# Minibinder mutations against a nuclear transport factor 2 family protein

The target is a nuclear transport factor 2 family protein from Azospirillaceae.

Target sequence: MAVPRVRPGREQLSETSMKYEDYLAAYNLGDDARLIDTFFHPDAVIDGPDQSFATSADFLRMLQFVHHGVVETLTPLAVLESQDLIIAELNATFTARIERLDFPFASLGPGDNLTMRFFARYHLRAGKVARMSLACWLPAMRGLPAA

Starting binder: MDLEEEFLEEVLENIPNLSNFEKRGFRRAFEKLKERGKSKKDIVLYFLSDFAYFFKSEEDFEKFAKLYQDYVDDDDFDDDDLEEIRRRLRRILR

In silico complex, binder last:
């Protein structure tokens, strides 16, 4: 006799929502194109700290700019998950492999790292991100000197 | 306003599809290179080499190269320098 699983939502019983643990693992692997293809709708809207991106392809281009010669690692500090909403407090640690004078939060030399605090809200539709909102802690609180 | 700042603002206003993070990065790199005492030529070469990944098409690169040519006095570069820059950028964009 099978035991029923759990506490489904009212309507979307057949859909599997994105699990944030899987999102973070994929994010931290560093394949940005695969991350976007796996977890985002093509028409997802991303409200970032400085601007909104009207599609996931536009957000992908931003990630590729940020990750050019820079490894980003997300560490969760607090996460609330439901079937259609995820809210997360994260540390994002950026480690430069090359000189990135153009890094948006601080100029980085090879081997430098910088940790910033982010708050993210993800609205899911059919198990993928339909909208994401990001806010960050002020860089002056987390800036790291080069060597 | 000095000529390097005028050039930076012209680039930021006229190269399409730069995000706010990319613009912030341009401004930050420009300021750091000025603090290092880099010449006008060296600053432009840095942007044309290390930032080629910002250009999403040959058209965007050509707009930037035109702004650069309008900005740079002929005495700062000879024709061989300019041709080498163009060759590097076309190769990167392919």
């Amino acid at each position: 006799m099978a035991v029923p699983r759990v506490r489904p939502g009212r309507e979307q019983l057949s859909e599997t929502s994105m699990k944030y643990e899987d999102y973070l693992a994929a994010y931290n692997l560093g394949d940005d194109a695969r991350l976007i293809d796996t977890f985002f709708h093509p028409d997802a809207v991303i409200d970032g700290p400085d601007q909104s991106f009207a599609t996931s392809a536009d957000f992908l281009r931003m990630l590729q700019f940020v990750h050019h010669g820079v490894v980003e690692t997300l560490t969760p500090l607090a996460v609330l998950e439901s079937q259609d909403l995820i809210i997360a407090e994260l540390n994002a640690t950026f480690t430069a492999r090359i000189e990135r004078l153009d890094f948006p939060f601080a100029s980085l030399g090879p081997g430098d790292n910088l940790t910033m605090r982010f708050f993210a809200r993800y609205h899911l539709r059919a198990g993928k991100v339909a909208r994401m909102s990001l806010a960050c802690w002020l860089p002056a609180m987390r800036g790291l000197p080069a060597a | 306003m000095d000529l390097e700042e005028e050039f930076l603002e012209e680039v930021l206003e006229n190269i399409p599809n730069l995000s706010n993070f990319e613009k912030r990065g341009f401004r930050r790199a420009f300021e750091k290179l000025k603090e290092r005492g880099k010449s006008k030529k060296d600053i432009v070469l840095y942007f044309l080499s290390d930032f080629a990944y910002f250009f999403k098409s040959e058209e965007d690169f050509e707009k930037f190269a035109k702004l650069y040519q309008d900005y740079v006095d002929d005495d700062d570069f000879d024709d061989d320098d300019l041709e080498e820059i163009r060759r590097r950028l076309r190769r990167i964009l392919r």

All structures and binding outcomes here are computed, not measured.

## Phe21 to Lys and Arg28 to Gly

Binder Phe21 packs against a largely hydrophobic target patch including Met62, Phe65, Pro104 and Phe105, while Arg28 hydrogen-bonds to the backbone of target Phe103 and Pro104. With both mutations, the binder is predicted to bind worse than the starting design, and no reliable pose emerges. Burying a charge or losing the arginine's bonds could each be responsible.

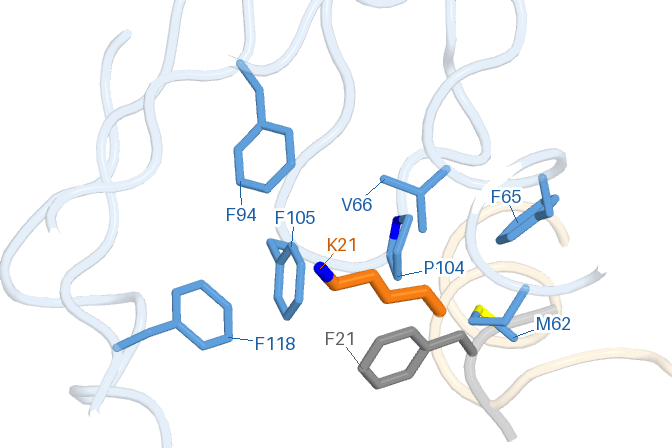
Phe21 to Lys, overlaid on the earlier pose near Met62, Phe65, Pro104 and Phe105, with the old side chain gray, the new orange and target residues blue. Each close-up shows one of several predicted models, with close polar atoms joined by dashes; the description keeps to bonds found in a majority of the models.

## Gly25 to Arg

Binder Gly25 grazes target Leu101 and Asp102. This mutant is predicted to be a far weaker binder than the current lead, still the starting design. Its placement is uncertain, but there is probably too little room for arginine.

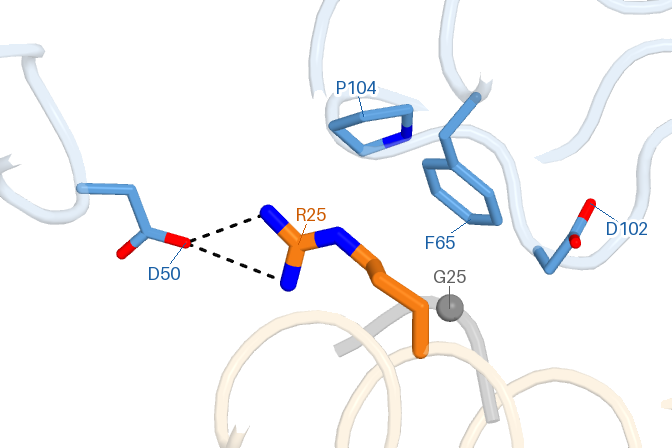
Gly25 to Arg near target Asp50, Phe65, Asp102 and Pro104.

## Arg36 to Glu

Binder Arg36 forms a salt bridge with target Glu99 and rests on Leu101. Predicted binding after the mutation is worse than the current lead's. No dependable pose results, though repulsion from Glu99 is a plausible cause.

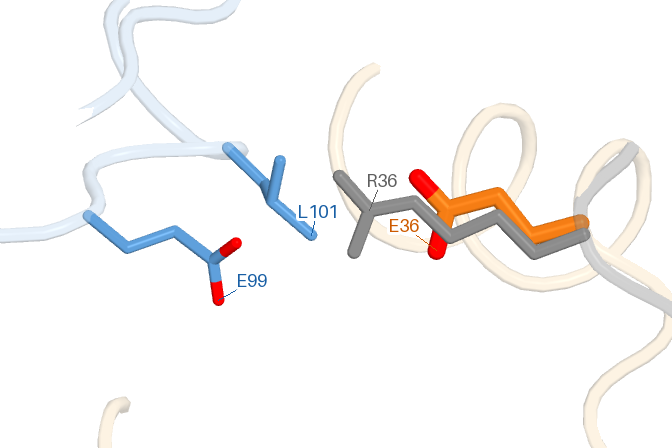
Arg36 to Glu beside target Glu99 and Leu101.

## Arg28 to Gln

Besides its backbone bonds, binder Arg28 packs against target Ala106 and Ser107. Following the mutation, the modelled complex shows essentially unchanged binding, so the lead stays. Glutamine bonds to the backbone of target Leu101 and Phe103, suggesting that a neutral donor can serve this loop too.

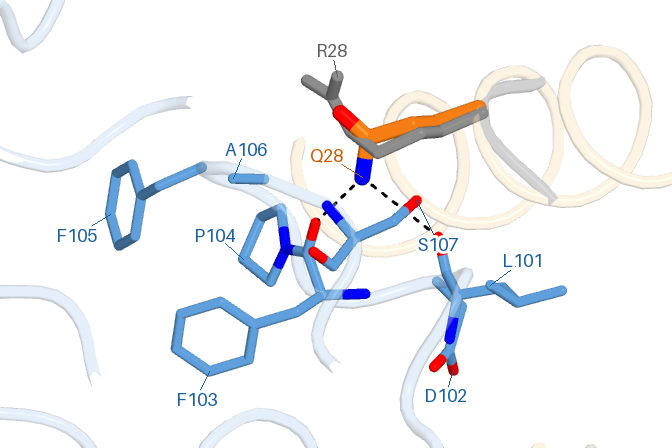
Arg28 to Gln along the target loop from Leu101 to Ser107.

## Phe21 to Met and Ile92 to Leu

Binder Phe21 occupies the hydrophobic patch, whereas Ile92 has no consistent target contact. The binder ends up with better predicted binding, and this mutant becomes the current lead. Met21 retains target Met62, Phe65, Pro104 and Phe105, and binder Ala29 gains a backbone hydrogen bond with target Leu101. Flexible methionine may let the helix settle closer, although Leu92, still without steady contact, could contribute.

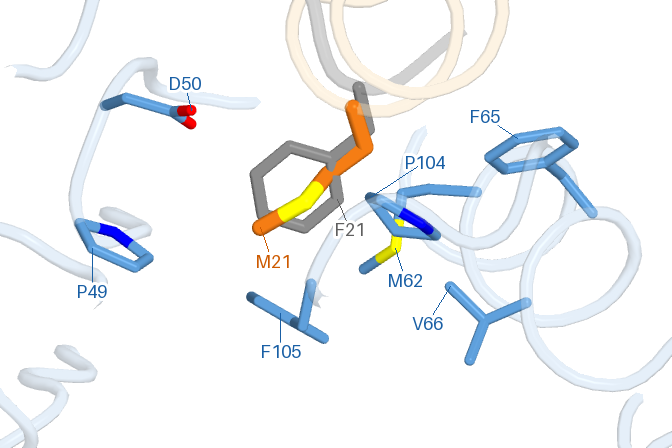
Phe21 to Met among target Met62, Phe65, Pro104 and Phe105.

## Ser19 to Ile and Arg36 to His

Binder Ser19 brushes target Gln51, Phe53 and Met62, and Arg36 pairs with target Glu99. The mutant is predicted to be about equivalent to the current lead and is not kept. Ile19 packs on target Phe53, Arg61 and Met62, while His36 loses steady contact. New packing may offset the lost salt bridge, or neither may matter much.

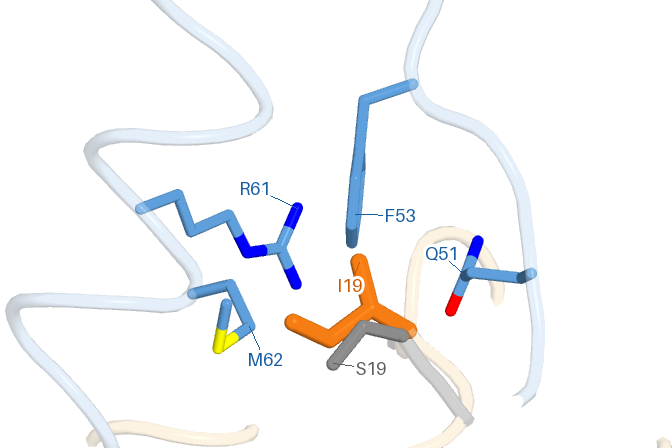
Ser19 to Ile near target Gln51, Phe53, Arg61 and Met62.

## Arg28 to Tyr and Arg36 to Leu

These binder arginines engage the target's Phe103–Pro104 backbone and Glu99, respectively. Computed binding falls below that of the current lead. Tyr28 packs on target Pro104, Phe105 and Ala106 without hydrogen bonding, and Leu36 makes no lasting contact. Packing alone seems a poor replacement for these polar interactions, though the two effects cannot be separated.

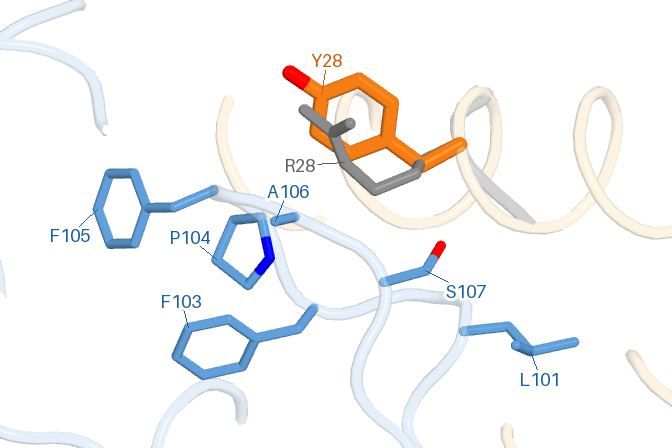
Arg28 to Tyr beside target Pro104, Phe105 and Ala106.

## Glu22 to Ile and Arg28 to Gln

Binder Glu22 forms a salt bridge with target Arg61 and lies against Phe65, while Arg28 holds the loop backbone. The complex shows improved predicted binding, and both mutations enter the lead. Ile22 packs on target Met62, Phe65 and Pro104, and Gln28 bonds to Ser107 and the Leu101 backbone. The pose shifts, with binder Asn17 and Ser19 replacing Asn20 against target Gln51. Since Gln28 alone made little difference earlier, fuller hydrophobic coverage by Ile22 is the likelier explanation.

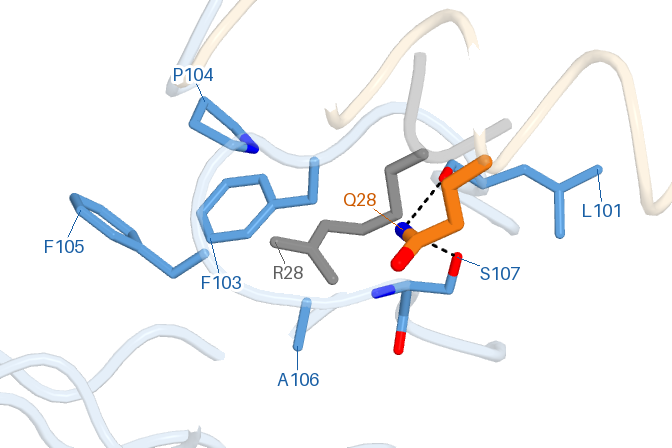
Arg28 to Gln near target Leu101, Phe103 and Ser107.

## Asp50 to His

Binder Asp50 sits against the like-charged target Asp102. With histidine, the binder is expected to bind about as well as before, and the lead is unchanged. His50 packs on target Arg100 and Asp102, but binder Tyr53 loses its backbone bond to target Arg61. Any relief of repulsion appears small or offset.

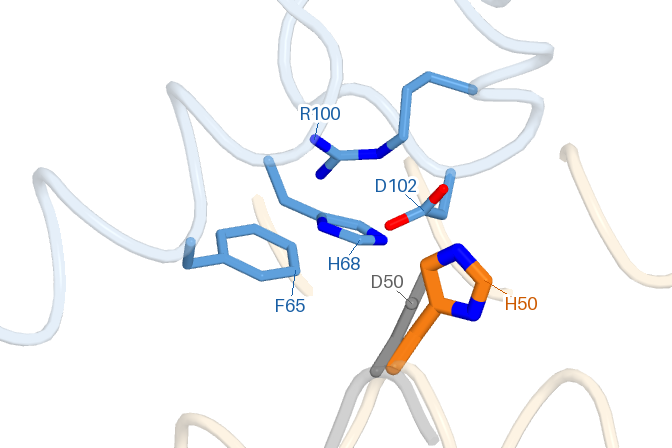
Binder Asp50 to His near target Arg100 and Asp102.

## Tyr53 to Phe and Leu93 to Glu

Binder Tyr53 packs on target Gln64, Phe65 and His68, hydrogen-bonding to His68 and, through its backbone, to Arg61. Binder Leu93 just reaches that arginine. Against the current lead, this mutant is a weaker binder in the prediction. Phe53 keeps the packing but loses the hydrogen bonding, and binder Phe55 and Leu92 lose contacts with target Arg61. The missing hydroxyl may matter, though Glu93, which makes no steady contact, could share responsibility.

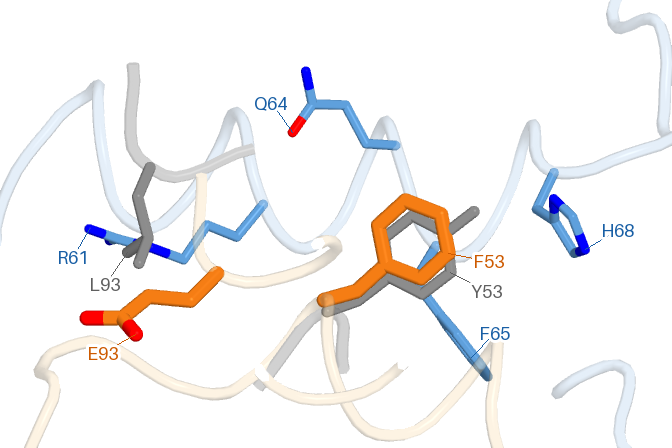
Tyr53 to Phe and Leu93 to Glu, with target Arg61, Gln64, Phe65 and His68.

## Gly25 to Ala

Binder Gly25 lightly touches target Leu101, Asp102 and Phe103. Predicted binding surpasses the current lead's, so alanine is carried forward. Ala25 packs on target Asp102, and binder Ser19 gains a hydrogen bond to target Gln51. A methyl group probably fills a gap too small for arginine and may also steady the helix.

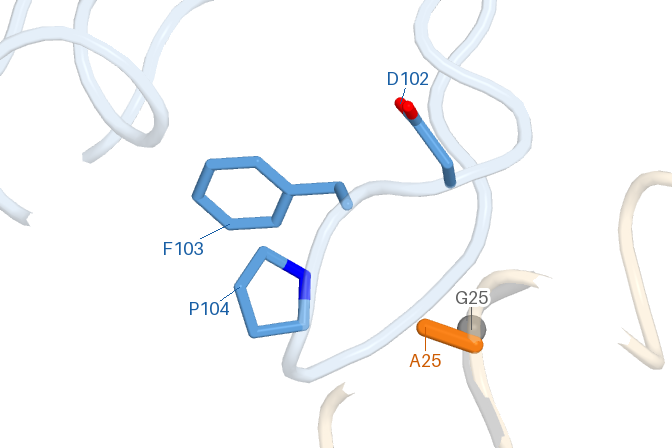
Gly25 to Ala near target Asp102, Phe103 and Pro104.

## Asn20 to Asp and Phe55 to Tyr

Binder Asn20 and Phe55 hydrogen-bond through their backbones to target Asp50 and Arg61, respectively. Following these mutations, the modelled complex shows impaired binding, and neither is kept. Tyr55 preserves its bond, but Asp20 only skims target Asp50. Repulsion between the aspartates is a plausible but unisolated cause.

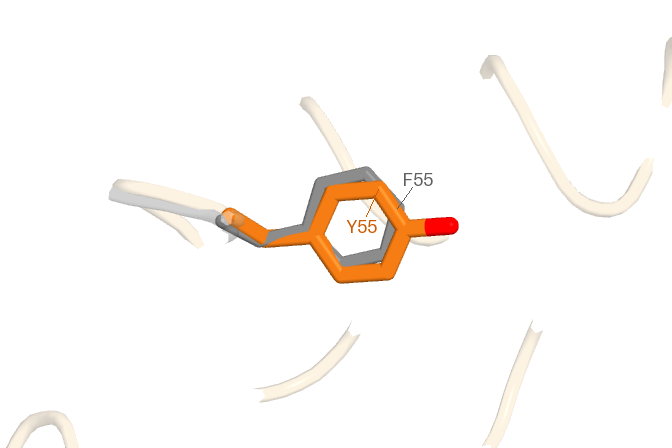
Phe55 to Tyr, with no target residue near enough to draw.

## Met21 to Phe and Ile22 to Glu

Binder Met21 packs on target Asp50, Pro104 and Phe105, and Ile22 on Met62, Phe65 and Pro104. With both starting residues restored, the binder ends up far worse than the current lead in predicted binding. The pose shifts: Phe21 moves toward target Phe53 and Arg61, Glu22 pairs with Arg61, and binder Ser19 loses its bonds to target Asp50 and Gln51. The salt bridge apparently cannot replace the combined fit of methionine and isoleucine.

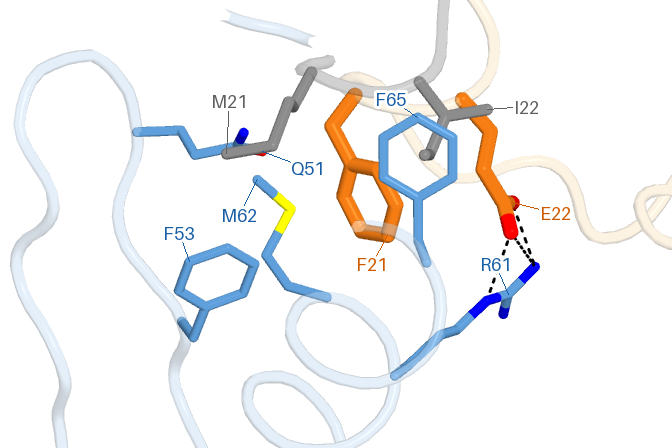
Met21 to Phe and Ile22 to Glu, with the old binder overlaid on the new pose near target Phe53, Arg61, Met62 and Phe65.

## Gln28 to Arg, Leu33 to Met, Ala52 to Ile and Gln69 to Lys

In the current lead, binder Gln28 and Gln69 lack steady target contacts, Leu33 packs on target Leu101, and Ala52 grazes target Arg61. The mutant is predicted to be a stronger binder and takes over as lead. Arg28 bonds to target Ser107 and the backbone of Leu101 and Phe103, and binder Asp50 gains a salt bridge with target Arg100. Met33 and Ile52 make only glancing contact, and Lys69 nothing steady. Arginine's longer reach may suit this pose, but its contribution is not isolated.

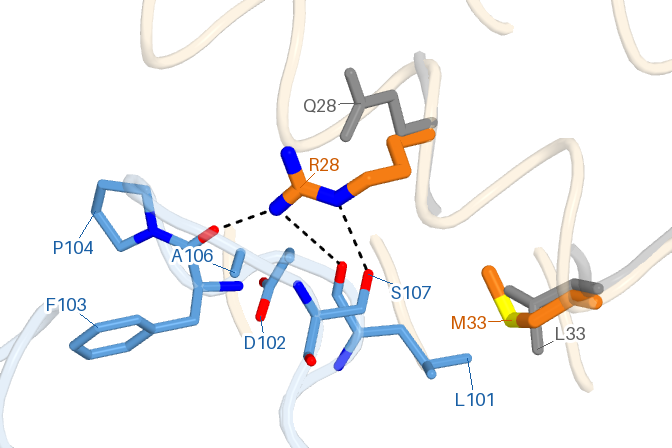
Gln28 to Arg and Leu33 to Met along the target loop from Leu101 to Ser107.

## Ser49 to Glu and Arg88 to Lys

Binder Ser49 has no stable target contact, and Arg88 brushes target His68. Predicted binding is on par with the current lead's, so neither mutation is kept. Lys88 hydrogen-bonds to His68 and Glu49 grazes it, but these contacts appear to add little.

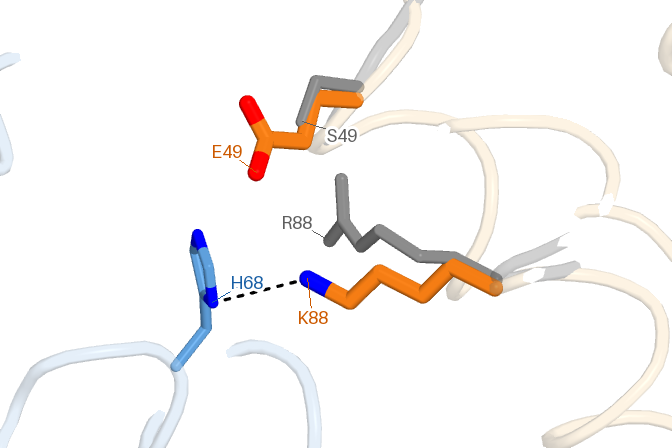
Arg88 to Lys and Ser49 to Glu near target His68.

## The final design and what the target favors

The best design overall is the lead obtained with Gln28 to Arg and its accompanying mutations. It has a confidently modelled interface and far better predicted binding than the start. It carries Met21, Ile22, Ala25, Met33, Ile52, Lys69 and Leu92, with the original Arg28 restored.

Final binder: MDLEEEFLEEVLENIPNLSNMIKRAFRRAFEKMKERGKSKKDIVLYFLSDFIYFFKSEEDFEKFAKLYKDYVDDDDFDDDDLEEIRRRLRRLLR

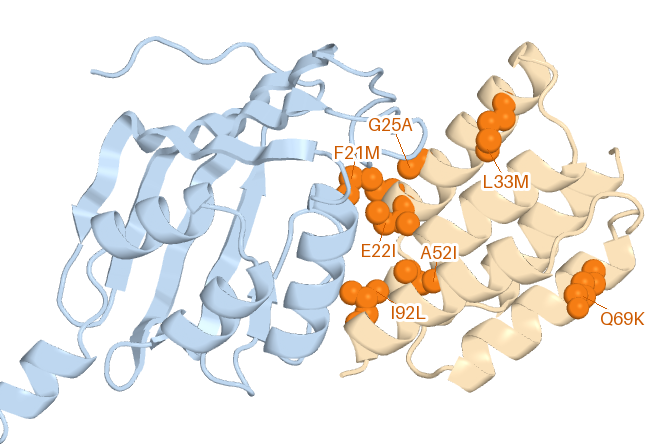
The final complex, with the target pale blue, the binder pale orange and side chains differing from the start as orange spheres.

The predictions favor aliphatic side chains at binder positions 21 and 22, methionine and isoleucine, over target Met62, Pro104 and Phe105, with binder Phe26 and Phe54 covering target Phe65. Position 25 does best with a small alanine against target Asp102.

Along the target's Glu99–Ser107 loop, the favored designs offer a hydrogen-bond donor at position 28, arginine in the final pose, and pack binder Ala29 and Lys32 on target Leu101. They also keep binder Ser19 by target Asp50 and Gln51, Arg36 by Glu99, Tyr46 by Asp102 and Tyr53 by His68, although Ser19 and Arg36 can be replaced together at little predicted cost.

The predictions argue most directly against arginine at position 25, glutamate at 36, and Phe21 paired with Glu22. More tentatively, because other mutations came with them, they disfavor lysine at 21, aspartate at 20, glycine or tyrosine at 28, and removing the hydroxyl of Tyr53.